The target is a bacterial DUF1565 domain-containing protein, possibly a single domain of it. The site in question is made mostly of loops, with a little helix and strand, and the binder is a nanobody.

Target sequence: MRVKQRVDIDVNYDCADSTGTYNLYWQTLDIDFNIEKEVHYVEPSGSCGGNTPCYLTIQEAIDAAGSRATIKIAEGRYYEDLTLSSPKVLTLQGGWDTAFTTRTSNTTVDSLSISSGTVTAEYLICQ

Starting nanobody: EVQLVESGGGVVQPGGSLRLSCVASRIDLSLYAFAWYRQTPGNQRDWLATIYKKGGARYADSVKGRFTVSRDNAKNTVYLQMNSLRPEDTALYYCRDTKHNYWGQGTLVTVSS

Predicted structure:
């Protein structure tokens, strides 16, 4: 049995069109009994508050992720044009503090382009 | 094999400046983001700055406004310009590309009067 909660995402108009289509279908509360989700962490210092695997860039985490994963991304500005061109189902969770304990902010990237696969994005701003 | 070689360290007075270089071999720097770190004995490496392949840069709060990262892709080299140096900037400085999990020997910067 799965329970999901969708959050609204702040998107600036430079996150075009190549459509990090955000999936609003998930607004119902899901309880997720699958506690063994694949999780990757992105934080510029490379420490990720001790969480592993830890990446300096978001694109490295996207590339390393398996077919279904969550990528937790520390707040701040990443000068990246993100791409997903393989059939992965990813959740990009921005806005984390550097210890990955709370989410009170946003993650900003240059763009997000999806030619294959699916992205659910949270607290992600394109600028 | 990929090599990253840091240079430009030395002894400088407080308030002084140094420019560090990181020369890469067998890797095309234009394809990757690149970062600078520093380490004092007994501590983990502190992140200082990242330069993305597009040229944008992100800095740790402790060095913002004093340090500038830049790259010269034709020379396969990344630079760290350090201004307004303080004694607490004394450390072994390392560069790293974002793809490889490998650390060189670093270059020592000593800020003392």
């Amino acid at each position: 049995m799965r329970v999901k909660q969708r959050v609204d995402i702040d998107v600036n108009y430079d996150c075009a069109d190549s459509t990090g289509t955000y999936n609003l279908y998930w607004q119902t509360l899901d309880i997720d009994f699958n506690i063994e989700k694949e999780v990757h962490y992105v934080e510029p210092s490379g420490s990720c508050g001790g969480n592993t695997p830890c990446y300096l860039t978001i694109q490295e985490a996207i590339d390393a992720a398996g077919s279904r994963a969550t990528i937790k991304i520390a707040e701040g500005r990443y000068y990246e044009d993100l791409t997903l061109s393989s059939p992965k189902v990813l959740t990009l969770q921005g806005g984390w503090d550097t210890a990955f304990t709370t989410r009170t902010s946003n993650t900003t990237v240059d763009s997000l382009s999806i030619s294959s696969g699916t992205v659910t994005a949270e607290y992600l701003i394109c600028q | 094999e990929v090599q990253l070689v840091e240079s430009g360290g030395g002894v400088v007075q407080p308030g002084g400046s140094l420019r560090l270089s990181c020369v890469a071999s067998r890797i095309d720097l234009s394809l990757y983001a690149f970062a600078w770190y520093r380490q004092t004995p007994g501590n983990q490496r502190d992140w200082l700055a990242t330069i993305y392949k597009k040229g944008g840069a992100r800095y740790a709060d402790s060095v913002k406004g004093r340090f500038t990262v830049s790259r010269d892709n034709a020379k396969n080299t990344v630079y760290l310009q350090m201004n307004s140096l303080r004694p607490e900037d004394t450390a072994l400085y390392y560069c790293r590309d974002t793809k490889h999990n490998y650390w060189g020997q670093g270059t020592l910067v000593t800020v003392s009067s």

Numbering runs sequentially along each chain, without an antibody scheme. The target's site includes loop residues P44 to G46, L56, T57 and R77 to E80, with E60 on a helix and D81 on a strand. Every structure here is modelled, and every effect on binding is a computed judgement of that model, with nothing measured. Each variant is compared with the reference, the best design so far, which is initially the starting nanobody.

What happens with Y to A at position 52 and K to T at position 99? The binder's Y52, in CDR2, lies against the target's T57, Y78, Y79 and E80, while the backbone of K99, in CDR3, hydrogen-bonds to target E60.

Prediction: The pair greatly impairs binding, leaving no reliable pose. Losing the broad aromatic ring is a plausible cause, though the mutations are not separated.

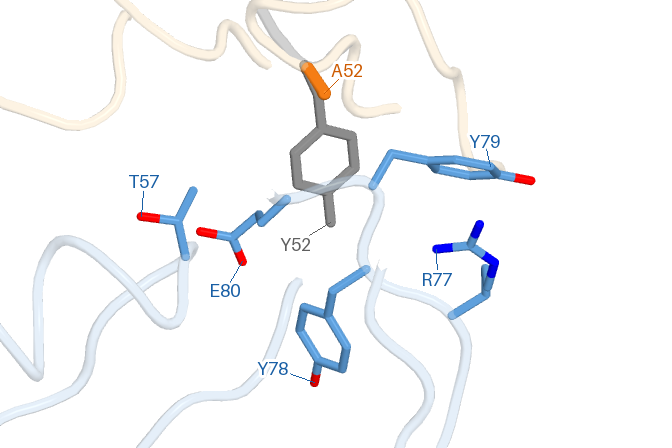
Y to A at position 52, laid onto the reference pose near target T57 and R77 to E80, with the old side chain gray, the new orange and the target blue. Here and below, any dashes link polar atoms that lie close in one sampled model; only those that persist from model to model count as bonds in the text.

What about R to D at position 58? This CDR2 arginine rests on the target's P44, G76 and Y78 and hydrogen-bonds to the backbone of E75.

Prediction: Binding is much weaker, and the model cannot place the nanobody with confidence. A short, negative side chain probably covers P44 poorly and may be repelled by E75.

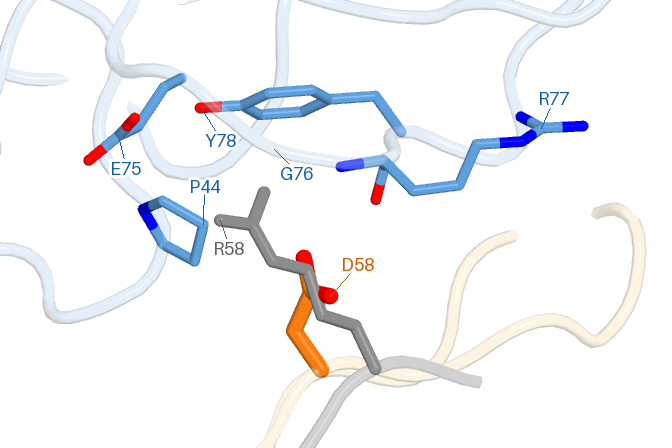
R to D at position 58, with target P44 and E75 to Y78.

Suppose we combine Y to L at position 52 with K to I at position 54? Y52 meets the target's T57 and Y78 to E80, and its CDR2 neighbor K54 forms salt bridges with target D81 and D110.

Prediction: Again binding is severely impaired, with no dependable pose. Leucine lacks tyrosine's flat face and isoleucine cannot pair with an acid, so either loss could be responsible.

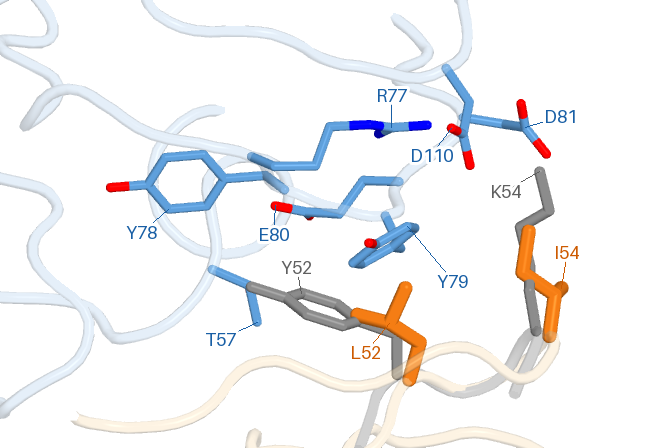
Y to L at position 52 and K to I at position 54, overlaid on the reference pose near target Y78, Y79, D81 and D110.

How does Y to G at position 52 fare alongside G to P at position 56? Y52 spans the target's T57 and Y78 to E80, whereas G56, also in CDR2, only grazes Y79.

Prediction: Binding suffers greatly, and no convincing complex emerges. The ring is gone and proline restricts a flexible backbone, and both may disturb CDR2.

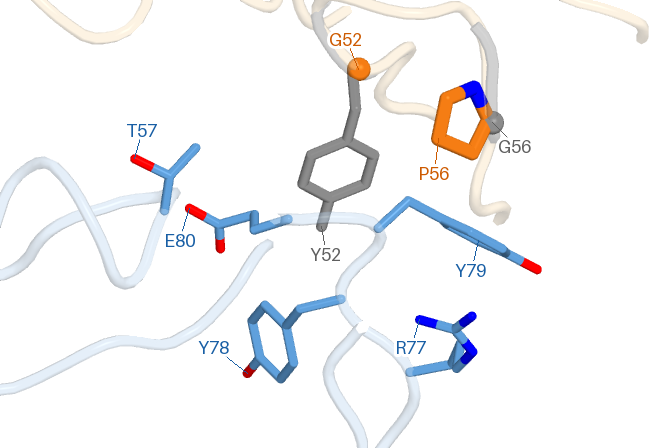
Y to G at position 52 and G to P at position 56, placed on the reference pose beside target T57 and R77 to E80.

And G to K at position 56 on its own? The glycine makes only slight contact with the target's Y79.

Prediction: Binding is essentially unchanged, so the reference stays. K56 now lies against Y79, but an added contact need not bring a gain, perhaps because ordering a flexible side chain has a cost.

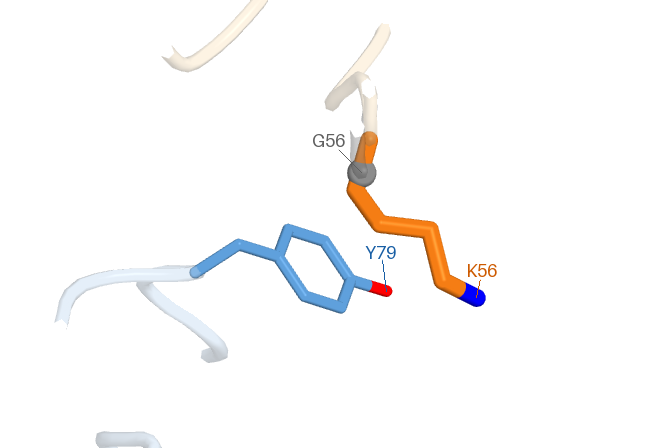
G to K at position 56, beside target Y79.

What follows from T to S at position 98 with K to D at position 99? In CDR3, T98 sits against the target's L56 and T57 and hydrogen-bonds to E60, as does the backbone of K99.

Prediction: The pair greatly improves binding and becomes the reference. S98 keeps the L56 contact and the bond to E60, while D99 hardly reaches E60. Elsewhere, the binder's T50 gains a hydrogen bond to the backbone of target P44. The smaller serine may let the nanobody settle more closely, but neither mutation can take the credit alone.

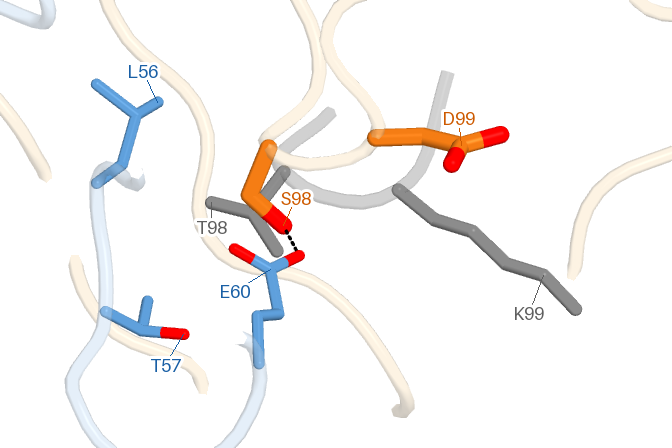
T to S at position 98 and K to D at position 99, with target L56, T57 and E60.

From here, what do Y to D at position 52 and D to P at position 99 do? Y52 still covers the target's T57 and Y78 to E80, and D99 just brushes E60.

Prediction: They sharply impair binding, and the pose becomes uncertain. Aspartate would replace a ring with a negative charge near E80, and proline could distort CDR3.

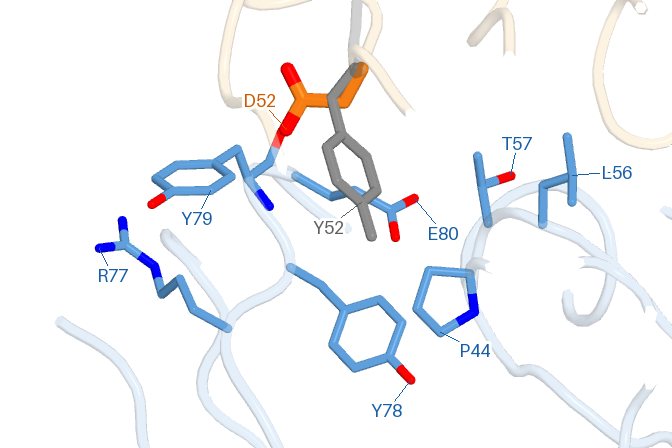
Y to D at position 52, laid onto the reference pose among target T57 and R77 to E80.

What is the effect of G to F at position 56? The glycine lies at the fringe of the target's Y79.

Prediction: Binding is far weaker. F56 does pack against Y79, but the binder's Y37, W47 and T50 lose their hydrogen bonds to the target backbone at S45 or P44. Y37 bonds to P44 instead, and R58 picks up target R77. Since lysine is tolerated here, the rigid ring may be what shifts the nanobody out of register.

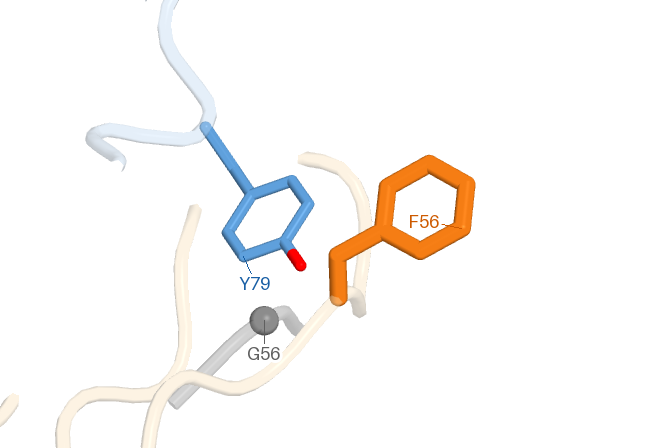
G to F at position 56, next to target Y79.

Where do R to L at position 58 and D to A at position 97 lead? R58 now contacts the target's P44 and G76 and bonds to the E75 backbone, while D97, in CDR3, only skims L56.

Prediction: Together they improve binding, and both are carried forward. L58 nestles against P44, R77 and Y79, and A97 has no lasting contact with the target. Nonpolar packing on proline and tyrosine may outweigh the lost hydrogen bond, although removing the charge at 97 could also contribute.

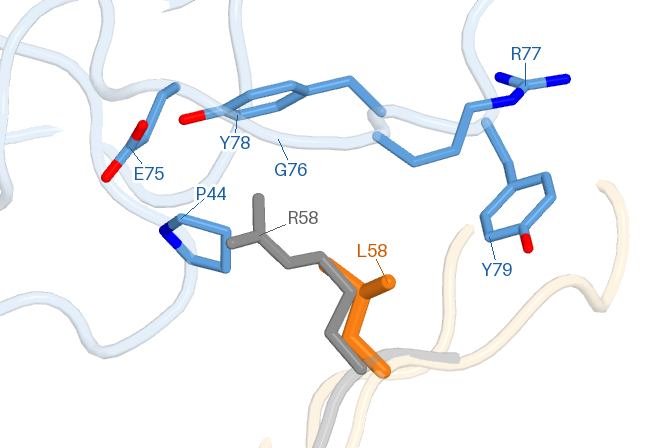
R to L at position 58, with target P44 and E75 to Y79.

What if we then make L to V at position 58? The leucine is in contact with the target's P44, R77 and Y79.

Prediction: Binding improves, and this variant is the new reference. V58 touches the same residues, so the contacts alone do not explain the gain. A compact, branched side chain may simply fit with less strain.

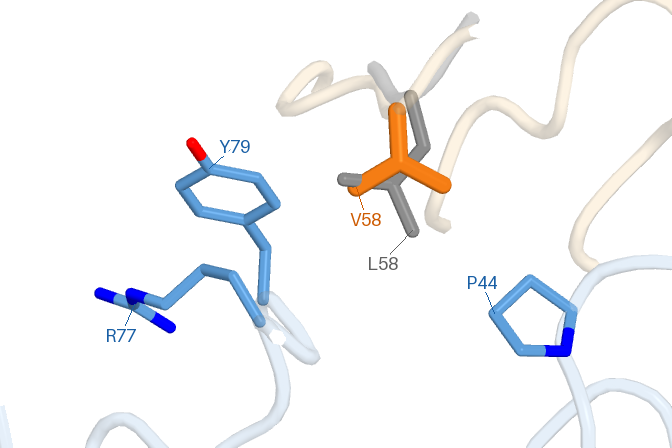
L to V at position 58, among target P44, R77 and Y79.

How about R to K at position 96 with S to N at position 98? R96, in CDR3, lightly touches the target's S45, G46 and L56, while S98 rests on L56 and bonds to E60.

Prediction: This combination impairs binding. K96 has no steady hold on the target, although N98 packs against L56 and E60 and hydrogen-bonds to T57 and E60. The larger asparagine may crowd the site, or arginine's light contacts may matter more than they appear to.

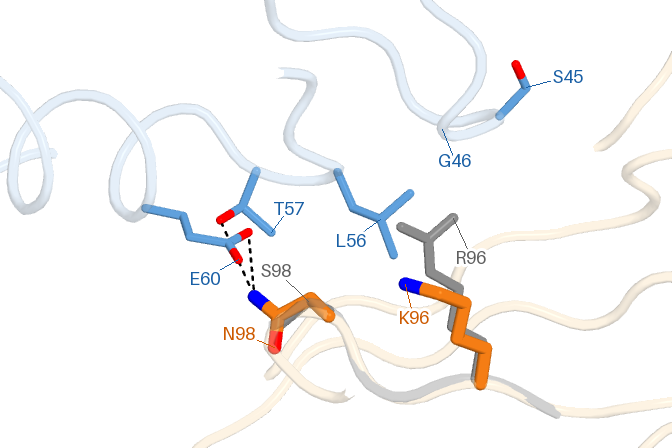
R to K at position 96 and S to N at position 98, with target S45, G46, L56, T57 and E60.

What does Y to M at position 52 do by itself? The tyrosine reaches the target's T57, Y78, Y79 and E80.

Prediction: Binding is weaker. M52 keeps Y78 and Y79 but misses T57 and E80, and the binder's V58 loses R77 and Y79. This single mutation suggests that the ring both covers the patch and helps seat the rest of CDR2.

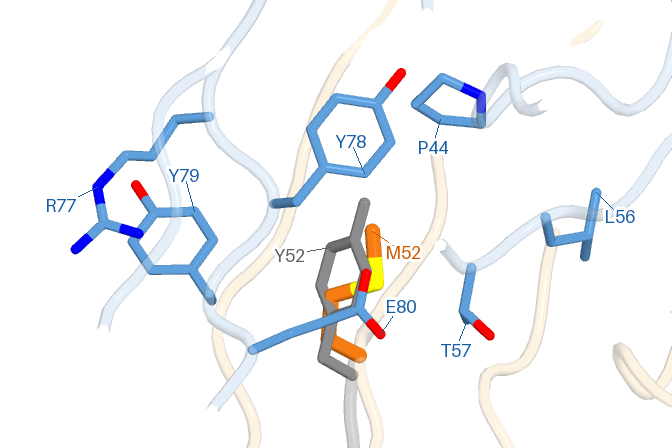
Y to M at position 52, with target T57 and R77 to E80.

What comes of G to D at position 56 plus R to L at position 96? G56 grazes the target's Y79, and R96 skirts S45, G46 and L56.

Prediction: The variant strongly impairs binding. D56 meets Y79, L96 meets L56 and S98 gains packing on E60. However, the binder's T50 and V58 both lose target P44, and Y52 loses T57. Either mutation might be pulling CDR2 from its seat.

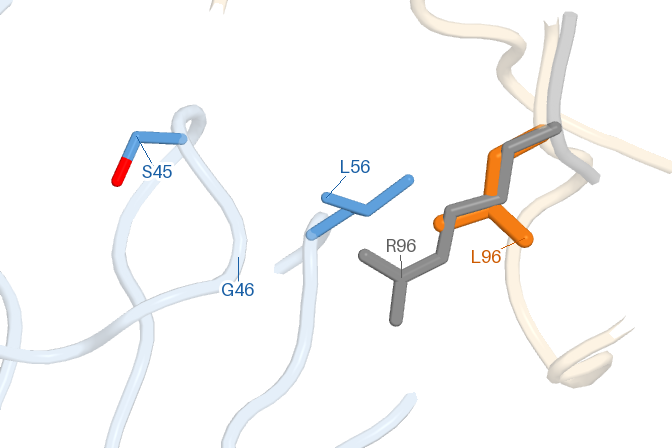
R to L at position 96, near target S45, G46 and L56.

And G to N at position 56 with S to V at position 98? The glycine is barely within reach of target Y79, while the serine contacts L56 and hydrogen-bonds to E60.

Prediction: Binding falls steeply. N56 lies on Y79 and V98 on E60, but valine has no hydroxyl to offer that acid, and V58 slips off target P44 and R77. The missing hydrogen bond is a likely contributor, though N56 may share the blame.

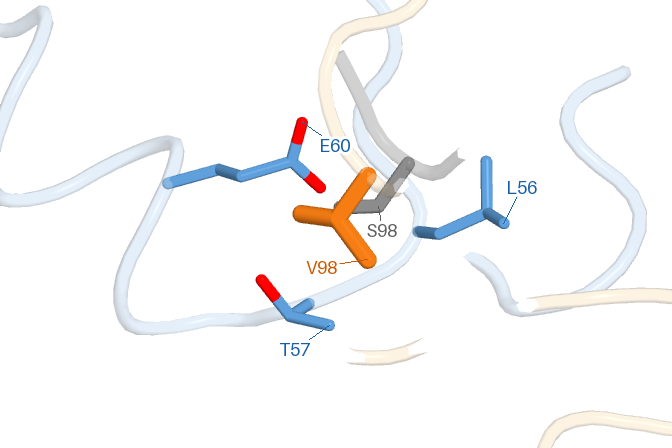
S to V at position 98, with target L56, T57 and E60.

What should we expect from A to Y at position 35 and G to F at position 56? A35, in CDR1, only just touches the target's L56, and G56 does the same with Y79.

Prediction: Binding is greatly impaired, with no trustworthy pose. F56 is already unfavorable alone in an earlier reference, so tyrosine's part is unclear, though it may crowd L56.

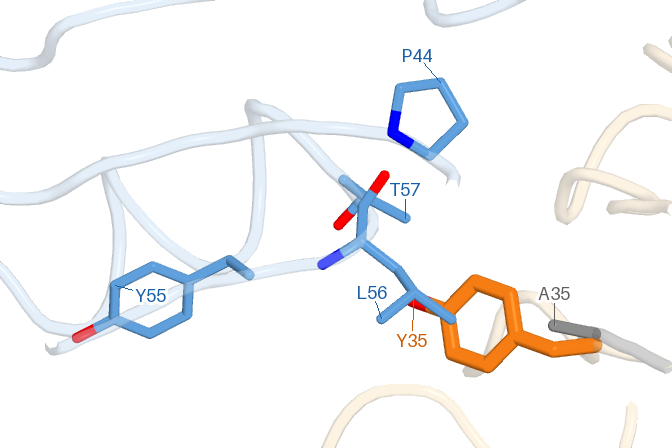
A to Y at position 35, set onto the reference pose near target P44, Y55, L56 and T57.

How do Y to N at position 32 and V to M at position 58 compare with the reference? Y32, in CDR1, brushes the target's E60, and V58 sits against P44, R77 and Y79.

Prediction: They impair binding. N32 remains marginal to E60, while M58 keeps P44 and R77 but trades Y79 for G76. The longer side chain may fit less snugly, though an effect of N32 cannot be excluded.

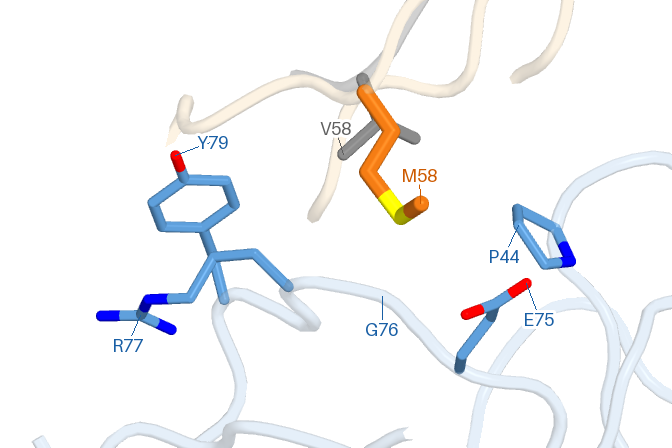
V to M at position 58, with target P44, E75 to R77 and Y79.

The best design overall carries R to V at position 58, D to A at position 97, T to S at position 98 and K to D at position 99. It is predicted to bind far better than the starting nanobody, with a confidently modelled interface.

Final sequence: EVQLVESGGGVVQPGGSLRLSCVASRIDLSLYAFAWYRQTPGNQRDWLATIYKKGGAVYADSVKGRFTVSRDNAKNTVYLQMNSLRPEDTALYYCRASDHNYWGQGTLVTVSS

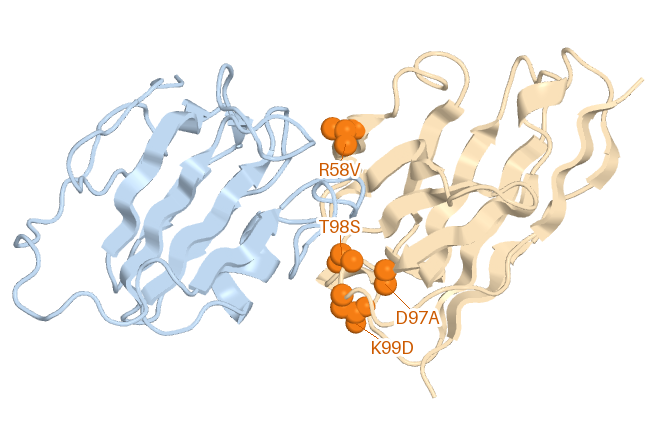
The whole final complex, with the target pale blue, the binder pale orange and the side chains that differ from the start as orange spheres.

What, then, does this target want? The predictions favor a binder that holds the backbone of target P44 and S45 through hydrogen bonds from framework Y37 and W47 and from T50 in CDR2. They favor tyrosine at 52, spread over target T57 and Y78 to E80, and a compact nonpolar residue at 58, with valine the best tried, against P44, R77 and Y79. A small hydroxyl side chain at 98 suits target L56 and E60, and K54 supplies a salt bridge to D81, although neither position is tested alone. The same caution applies to keeping R96, A97 and D99.

The predictions argue against giving up the ring at 52, placing an acid at 58 or putting phenylalanine at 56, where glycine suffices and lysine is tolerated. Above all, they disfavor gaining a local contact at the expense of the hold on the target's P44 loop.